Designing a minibinder against a bacterial polyketide cyclase family protein

The site posed a problem of mixed chemistry. A patch of leucine, isoleucine, methionine and proline lay beside a helix rich in acidic side chains, so a binder had to cover nonpolar surface without burying neighbouring charges unpaired. The target was a Pseudomonadota protein of the polyketide cyclase / dehydrase and lipid transport family, and the binder was a 63-residue chain that met it with two helices.

Target sequence: MPSVHYNALIDSGANQVWKLLKQFGGISQWHPAISESLIEDSKPGGLVGCIRRLTLENGAILRERLLAMDDSQLSFSYRFEEAPMPVEDYVMTVKLVPICGLDQTLIQWSARFDNRELDPEGKQLDIIRELIIGGHDSLRDYICH

Starting binder sequence: DDDDFDDDEDFDSPEDYLAYMYRRLRRLAARELRRGGNREIARRYYRMGFALMFILMGILQNQ

Computed backbone of the complex, before any changes:
Amino acid sequence: MPSVHYNALIDSGANQVWKLLKQFGGISQWHPAISESLIEDSKPGGLVGCIRRLTLENGAILRERLLAMDDSQLSFSYRFEEAPMPVEDYVMTVKLVPICGLDQTLIQWSARFDNRELDPEGKQLDIIRELIIGGHDSLRDYICH
Amino acid sequence: DDDDFDDDEDFDSPEDYLAYMYRRLRRLAARELRRGGNREIARRYYRMGFALMFILMGILQNQ
Repeated sequence: MPSVHYNALIDSGANQVWKLLKQFGGISQWHPAISESLIEDSKPGGLVGCIRRLTLENGAILRERLLAMDDSQLSFSYRFEEAPMPVEDYVMTVKLVPICGLDQTLIQWSARFDNRELDPEGKQLDIIRELIIGGHDSLRDYICH
Repeated sequence: DDDDFDDDEDFDSPEDYLAYMYRRLRRLAARELRRGGNREIARRYYRMGFALMFILMGILQNQ
């Protein structure tokens, strides 16, 4: 089962980063590839089992179900319910690690998935990795101005 | 640091060209921010890069 593990710093405190990321239905505030985001069926955005419906800039729809939201560990997880990507059983886990004594946070991005079709050269894996890295960089730019 | 315009590159496939352009757009975004530039311009570079990655993914799906 392919996986991506990307750990990167952001020059902002964990509470500020978490306040933004815990808004599960609010990802379009900061992610430039997402033109619209909302929580389906009028459910609260922090409720485990809710689905965020994302409209990508190219018009494609991505639906993601919240699997876990843990304020004490600064961690949440979600899975793809419907995606314009050739992956199956995709799960992302995001965890924030405060850097003691600094106004910095380590963000741990962990994705696990199967490819719908064989990926012998790792090209689909590389695309997923680059999308995650781009998401982190966009978040950093949004928060740090 | 503007030497990314090397015309000697020869791409064997549209996939290689798109991956190159994606990396270049990310470098342009980083350069814009590092120089204290316009955040909206950097955000546009990110948006274009994501669009290229989705195009690349579509090409690979059709193989």

All structures and effects on binding described here were computational predictions, not measurements. Each round mutated the reference, meaning the best binder up to that point.

Round 1 was Arg47Lys + Leu60Val, both on the binder's second helix. Arg47 had formed a salt bridge with target Glu57 and a hydrogen bond to the Pro32 backbone, while Leu60 lay against target Lys123, Gln124 and Ile127. The pair enhanced predicted affinity and was carried forward. Lysine kept the salt bridge without the backbone bond, valine kept leucine's partners, and the backbone of binder Met57 gained a hydrogen bond to target Gln124. The helix may have seated more closely, though neither mutation was tested alone.

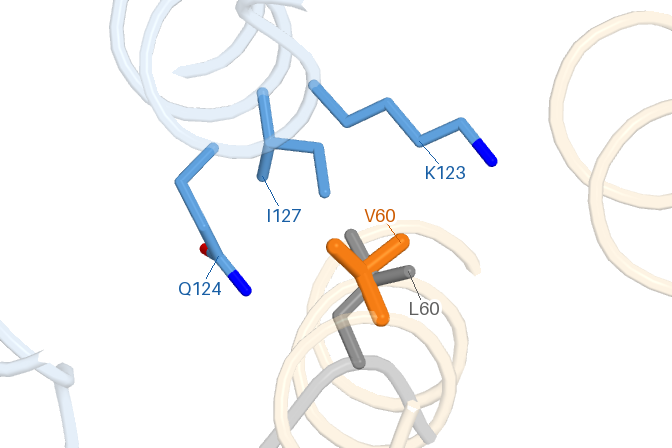
Leu60Val, with the old side chain in gray, the new one in orange, and target Lys123, Gln124 and Ile127 in blue. These views use one predicted model apiece and draw its polar contacts as dashes; the text goes by what most predictions agree on, which may be fewer bonds.

Round 2, Phe54Gln, replaced a second-helix ring that rested on target Leu56 and Met85. The computed outcome was a loss. No reliable bound arrangement emerged, but a polar amide was presumably a poor match for these nonpolar partners.

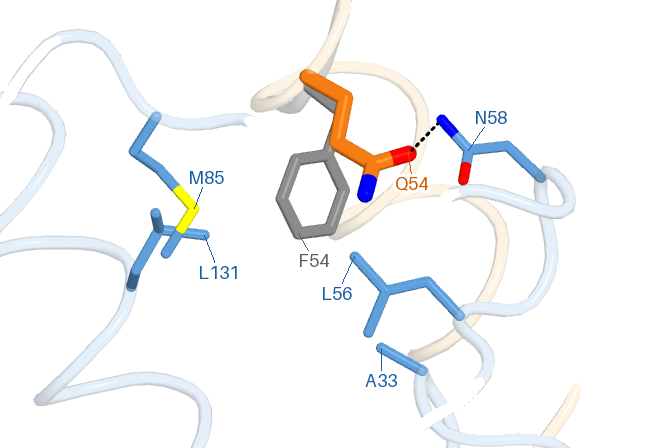
Phe54Gln with target Ala33, Leu56, Asn58, Met85 and Leu131.

Round 3, Leu56Phe, changed the binder's own Leu56, which touched target Ile127. Once the ring was introduced, the modelled interaction weakened. The binder could not be placed with confidence, so I can only suspect that a rigid aromatic group fitted badly there.

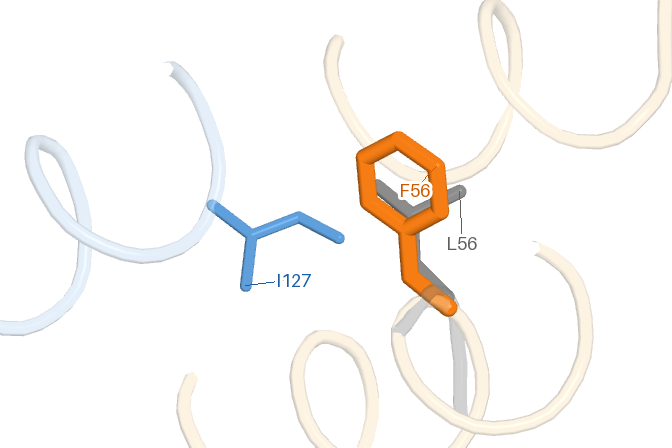
Leu56Phe beside target Ile127.

Round 4 was Arg26Val + Met57Leu. Arg26, on the first helix, had paired with target Glu130 and Asp137, and the Met57 side chain lay against target Met85, Pro86 and Ile127. The mutant was predicted to bind worse, and its placement was uncertain. Lost charge pairing, the branched shape of leucine, or both could have been responsible.

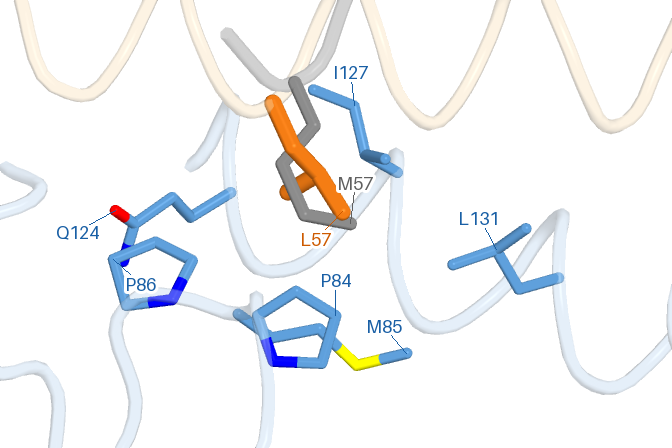
Met57Leu among target residues including Met85, Pro86, Gln124 and Ile127.

Round 5, Arg44Ala, shortened a second-helix residue with no persistent target contact. In predicted binding it improved on the reference, and it was kept. Alanine made no lasting contact either, although binder Phe54 now reached target Leu131. Any benefit was probably indirect, perhaps through helix stability or less crowding of positive charge.

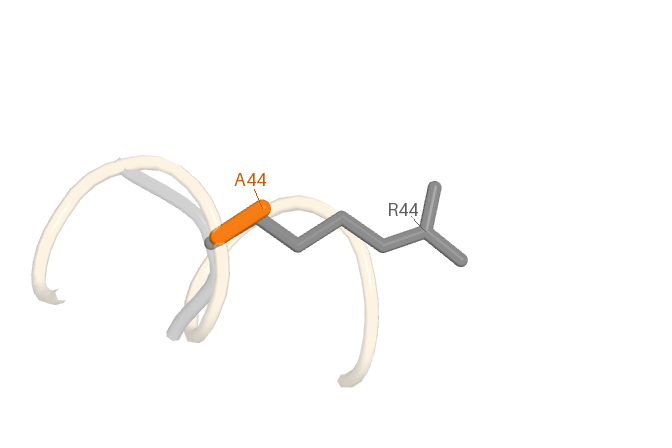
Arg44Ala, with no target residue near enough to draw.

Round 6 tried Phe54Leu, where the ring now touched target Leu56, Met85 and Leu131. The computational call was strongly unfavorable. Leucine only grazed target Leu56 and Asn58, and binder Met57 lost its backbone bond to target Gln124. Hydrophobicity alone apparently could not replace the reach of the ring.

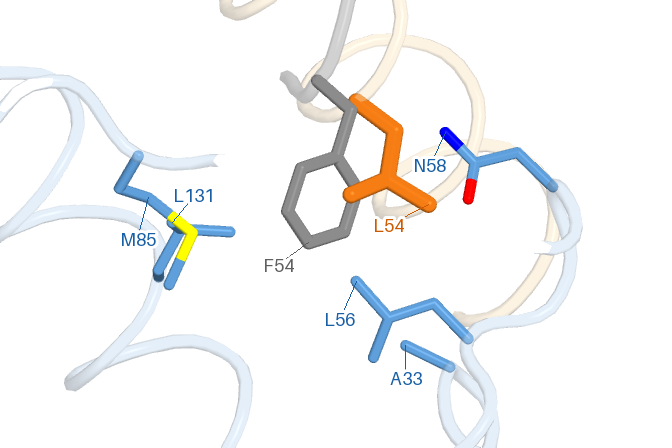
Phe54Leu with target Ala33, Leu56, Asn58, Met85 and Leu131.

Round 7 combined Arg39His + Lys47Asn + Phe50Leu along the second helix. Arg39 had leaned on target His145, Lys47 met target Pro32 and Glu57, and Phe50 sat among target His31, Pro32, Ala33, Leu131 and Gly134. Together they sharply reduced predicted affinity, leaving no trustworthy model of the complex. Giving up a salt bridge and a well-enclosed ring at once was plausibly costly, but the effects could not be separated.

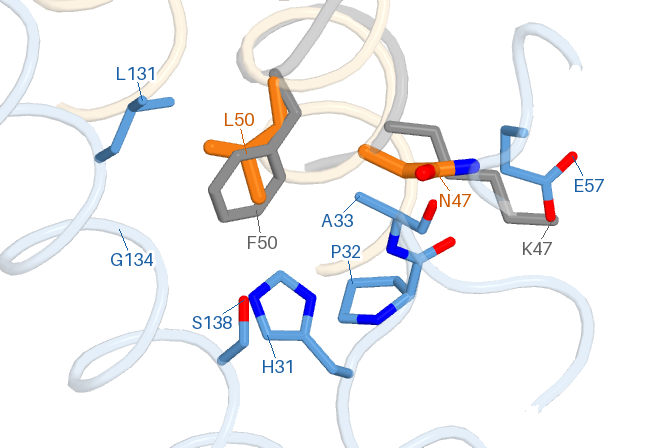
Phe50Leu and Lys47Asn with target residues including His31, Pro32, Glu57 and Leu131.

Round 8, Phe50Tyr, added a hydroxyl to the ring in that same pocket. The outcome for modelled engagement was a large loss. Tyrosine kept the ring's partners and even hydrogen bonded to the backbone of target Leu131 and Gly135. However, binder Phe54 traded target Leu131 for Ala33 and Asn58, and binder Met57 lost target Pro86 and its bond to Gln124. Accommodating the hydroxyl seemingly cost more than the new bonds repaid.

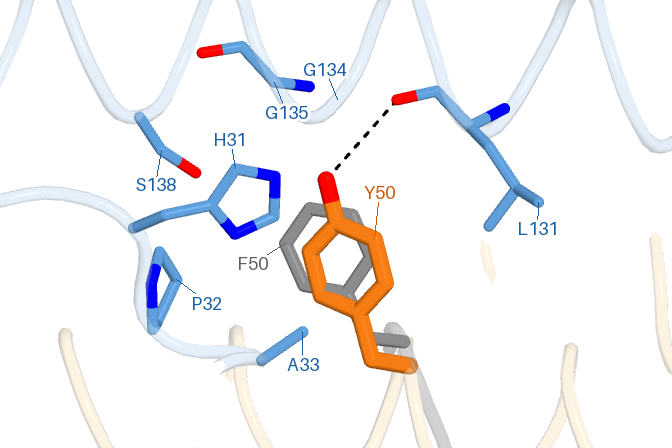
Phe50Tyr with target residues including His31, Pro32, Ala33, Leu131 and Gly135.

Round 9 was Ala30Thr + Phe54Leu + Gly58Glu. Ala30, on the first helix, had only brushed target Arg140 and Asp141, Phe54 lay on target Leu56, Met85 and Leu131, and Gly58 had no stable partner. With all three introduced, the predicted interaction strengthened, and this became the reference. Thr30 hydrogen bonded to target Arg140 and Asp141. Leu54 again made only glancing contact, Glu58 just reached target Asn58, and the Met57 backbone bond was lost. Since Phe54Leu alone had fared so badly, its companions probably compensated. The threonine bonds were the visible candidate, though replacing glycine may also have steadied the helix.

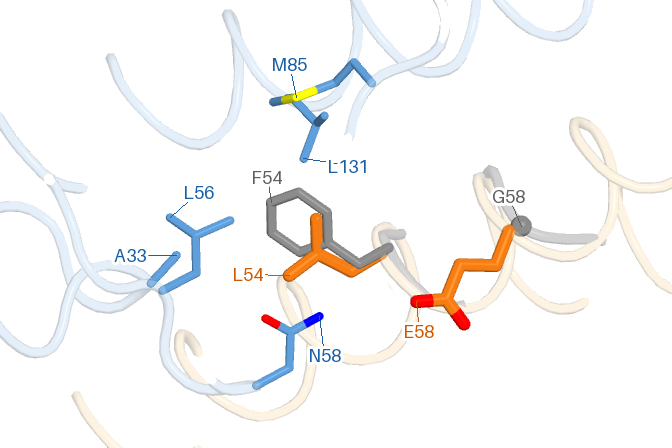
Phe54Leu and Gly58Glu with target Ala33, Leu56, Asn58, Met85 and Leu131.

Round 10 applied Phe50Tyr to this reference, where the ring still had its original pocket partners. The mutant was expected to bind worse. This time tyrosine made no hydrogen bonds to the target and lost touch with its Pro32 and Gly134, while binder Tyr22 lost a bond to the target Gly134 backbone. Both backgrounds suggested a pocket better suited to a bare ring.

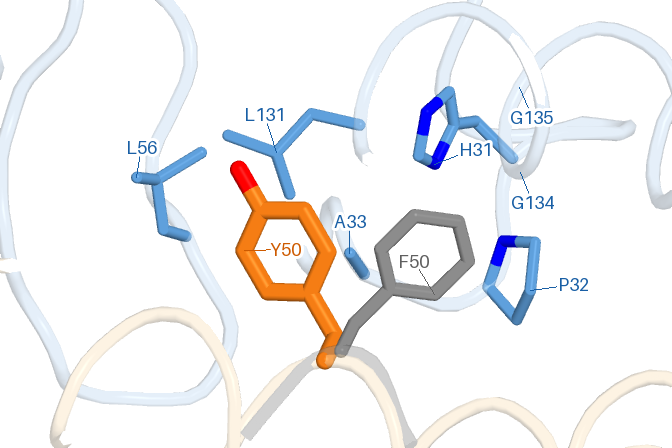
Phe50Tyr with target residues including His31, Pro32, Ala33, Leu131 and Gly134.

Round 11 was Tyr46Ala + Phe50Tyr + Gln61Ala. Tyr46 had spanned target Pro32, Asp137, Ser138 and Asp141, hydrogen bonding to Asp141 and the Asp137 backbone. Phe50 occupied its pocket one turn away, and Gln61 touched target Pro86. In computed binding, this was a step backward. Ala46 retained only target Pro32, Tyr50 only Ala33 and Leu131, and Ala61 still met Pro86. Thinner packing at the aromatic positions was a likely cause, though no mutation could take sole blame.

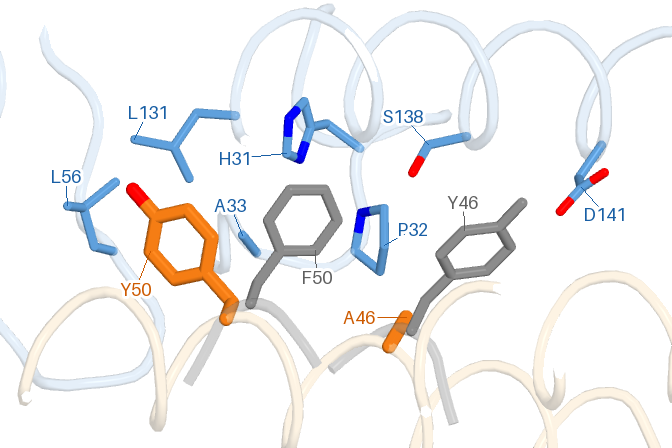
Phe50Tyr and Tyr46Ala with target residues including Pro32, Ala33, Leu131 and Asp141.

Round 12, Ala29Gly + Thr30Ser, took a methyl group from each of two first-helix neighbours. Ala29 had grazed target Asp141, while Thr30 pressed against it and bonded to both it and Arg140. The prediction was strongly unfavorable. Serine kept the hydrogen bonds but not the packing, glycine had no regular contact, and binder Tyr46 lost target Ser138 and its Asp137 backbone bond. Preserving the hydroxyl was evidently not enough.

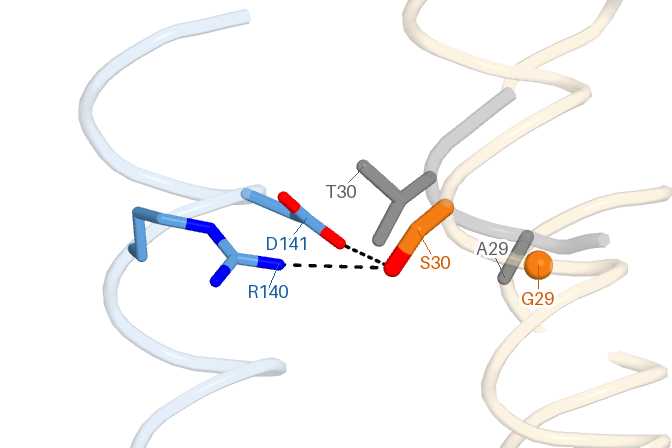
Thr30Ser and Ala29Gly with target Arg140 and Asp141.

Round 13, Tyr46Thr, replaced the ring that stretched from target Pro32 to Asp141. The substitution greatly reduced predicted affinity. Threonine touched only Pro32, which binder Phe50 no longer reached. Its hydroxyl probably sat too near the binder's backbone to stand in for that of tyrosine.

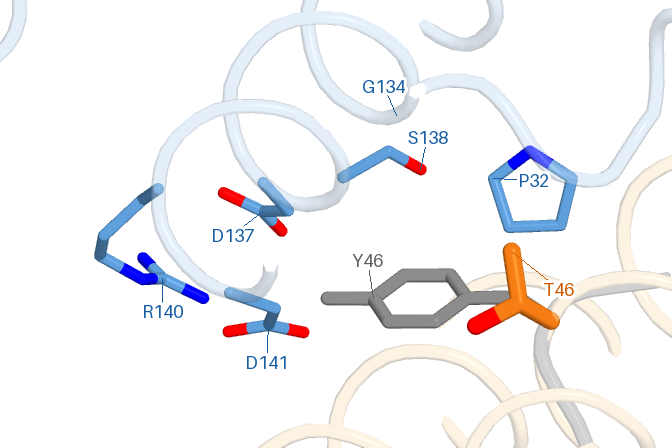
Tyr46Thr with target residues including Pro32, Asp137, Ser138 and Asp141.

Round 14 tested Ala29Gly alone, at the residue that skimmed target Asp141. The modelled outcome was a large loss. Glycine made no lasting contact, binder Tyr46 loosened as in round 12, and binder Arg26 left target Ile133. This mutation could therefore account for the earlier loss without help from serine, probably because glycine made the first helix less stable.

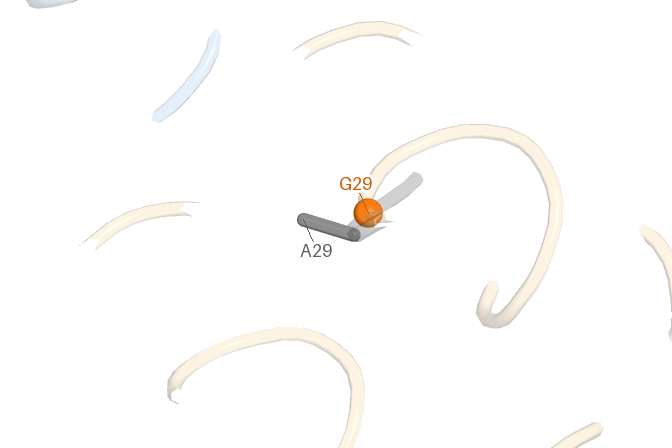
Ala29Gly, with no target residue close enough to be shown.

Round 15, Tyr46Lys, put a positive charge where the phenol had bonded to target Asp137 and Asp141. With lysine in place, the predicted interaction weakened greatly. It touched target Pro32 and formed a salt bridge with Asp141, but missed Asp137 and Ser138, and binder Thr30 stopped packing against Asp141. A flexible ion pair seemed a poor exchange for a ring that both packed and hydrogen bonded.

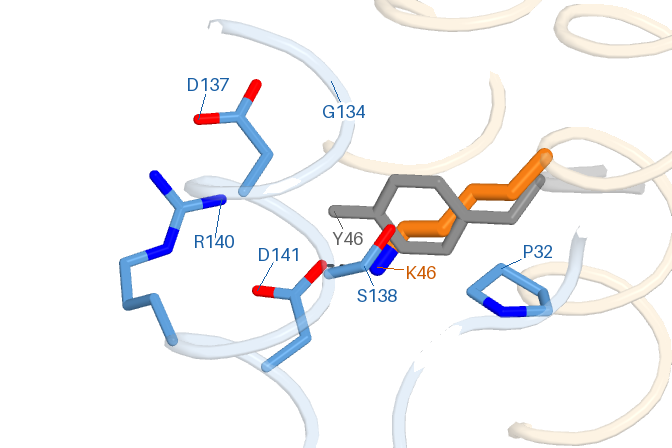
Tyr46Lys with target residues including Pro32, Asp137, Ser138 and Asp141.

Round 16, Leu56Lys, changed the binder leucine lying on target Ile127. The mutant was predicted to bind better and became the reference. Lysine kept that contact, and binder Gln63 gained a hydrogen bond to target Lys123, although binder Arg26 left target Ile133. The lysine's methylenes may have supplied the packing while its charge stayed in water.

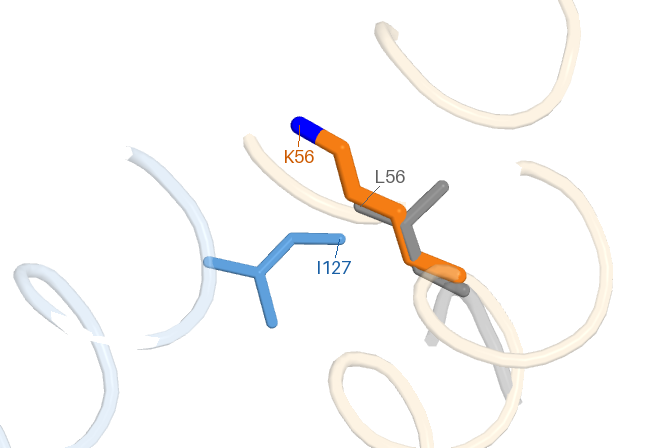
Leu56Lys beside target Ile127.

Round 17 was Leu33Asn + Gln61Ile. Leu33, on the first helix, had covered target Asp141 and His145, and Gln61 touched target Pro86. In predicted binding, the pair fell behind the reference. Asn33 kept only Asp141, Ile61 still met Pro86, and binder Met57 lost target Met85. Reduced packing at either end of the interface could have explained it.

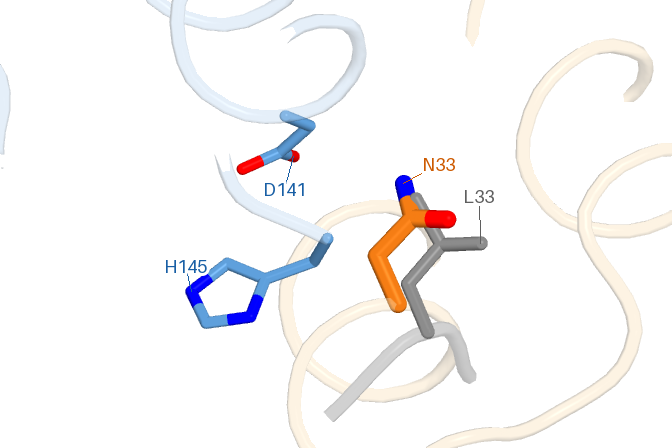
Leu33Asn with target Asp141 and His145.

Round 18, Lys56Tyr, replaced the lysine alongside target Ile127. The computed effect was strongly unfavorable. Tyrosine still touched Ile127, and binder Glu15 and Arg26 gained packing on target Lys123 and Ile133, respectively. But binder Val60 came away from target Lys123 and Ile127, and the Gln63 hydrogen bond disappeared. Taken with round 3, this suggested that a ring here disturbed the seating of the helix end.

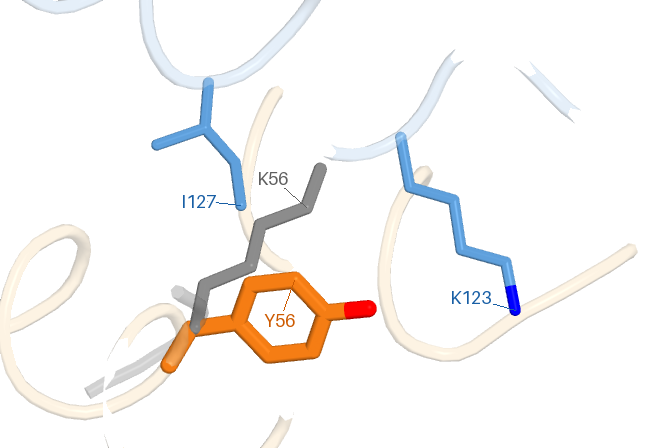
Lys56Tyr with target Lys123 and Ile127.

The best design overall was the reference from round 16, carrying Ala30Thr + Arg44Ala + Arg47Lys + Phe54Leu + Leu56Lys + Gly58Glu + Leu60Val. It was predicted to bind far better than the start, with a confidently modelled interface.

Final binder sequence: DDDDFDDDEDFDSPEDYLAYMYRRLRRLATRELRRGGNREIARAYYKMGFALMLIKMEIVQNQ

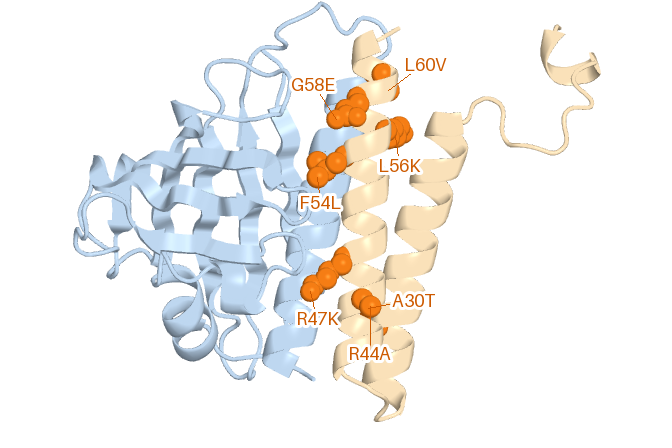
The final complex, with the target in pale blue, the binder in pale orange, and side chains that differ from the start as orange spheres.

The predictions favored an aromatic centre on the binder's second helix: Phe50 between target Pro32 and Leu131, and Tyr46 reaching target Asp137 and Asp141. Binder Met53, Met57 and Val60 extended the nonpolar cover around target Ile127, with a flexible lysine preferred at 56. Around this core, the best model paired binder Arg23 and Arg26 with target Glu130, Arg26 also with Asp137, and binder Lys47 with target Glu57. Binder Thr30 bonded to target Arg140 and Asp141, and binder Leu33 covered target His145, although these surrounding positions were never tested singly. Alanine was favored at binder positions 29 and 44 despite little or no contact.

On the binder, the predictions argued against glycine at 29, small or flexible replacements for Tyr46, a hydroxyl on Phe50, and aromatic rings at 56. Position 54 preferred phenylalanine in single comparisons, and leucine survived there only alongside Thr30 and Glu58. A new hydrogen bond or salt bridge was not favored when it came at the expense of packing around the aromatic centre.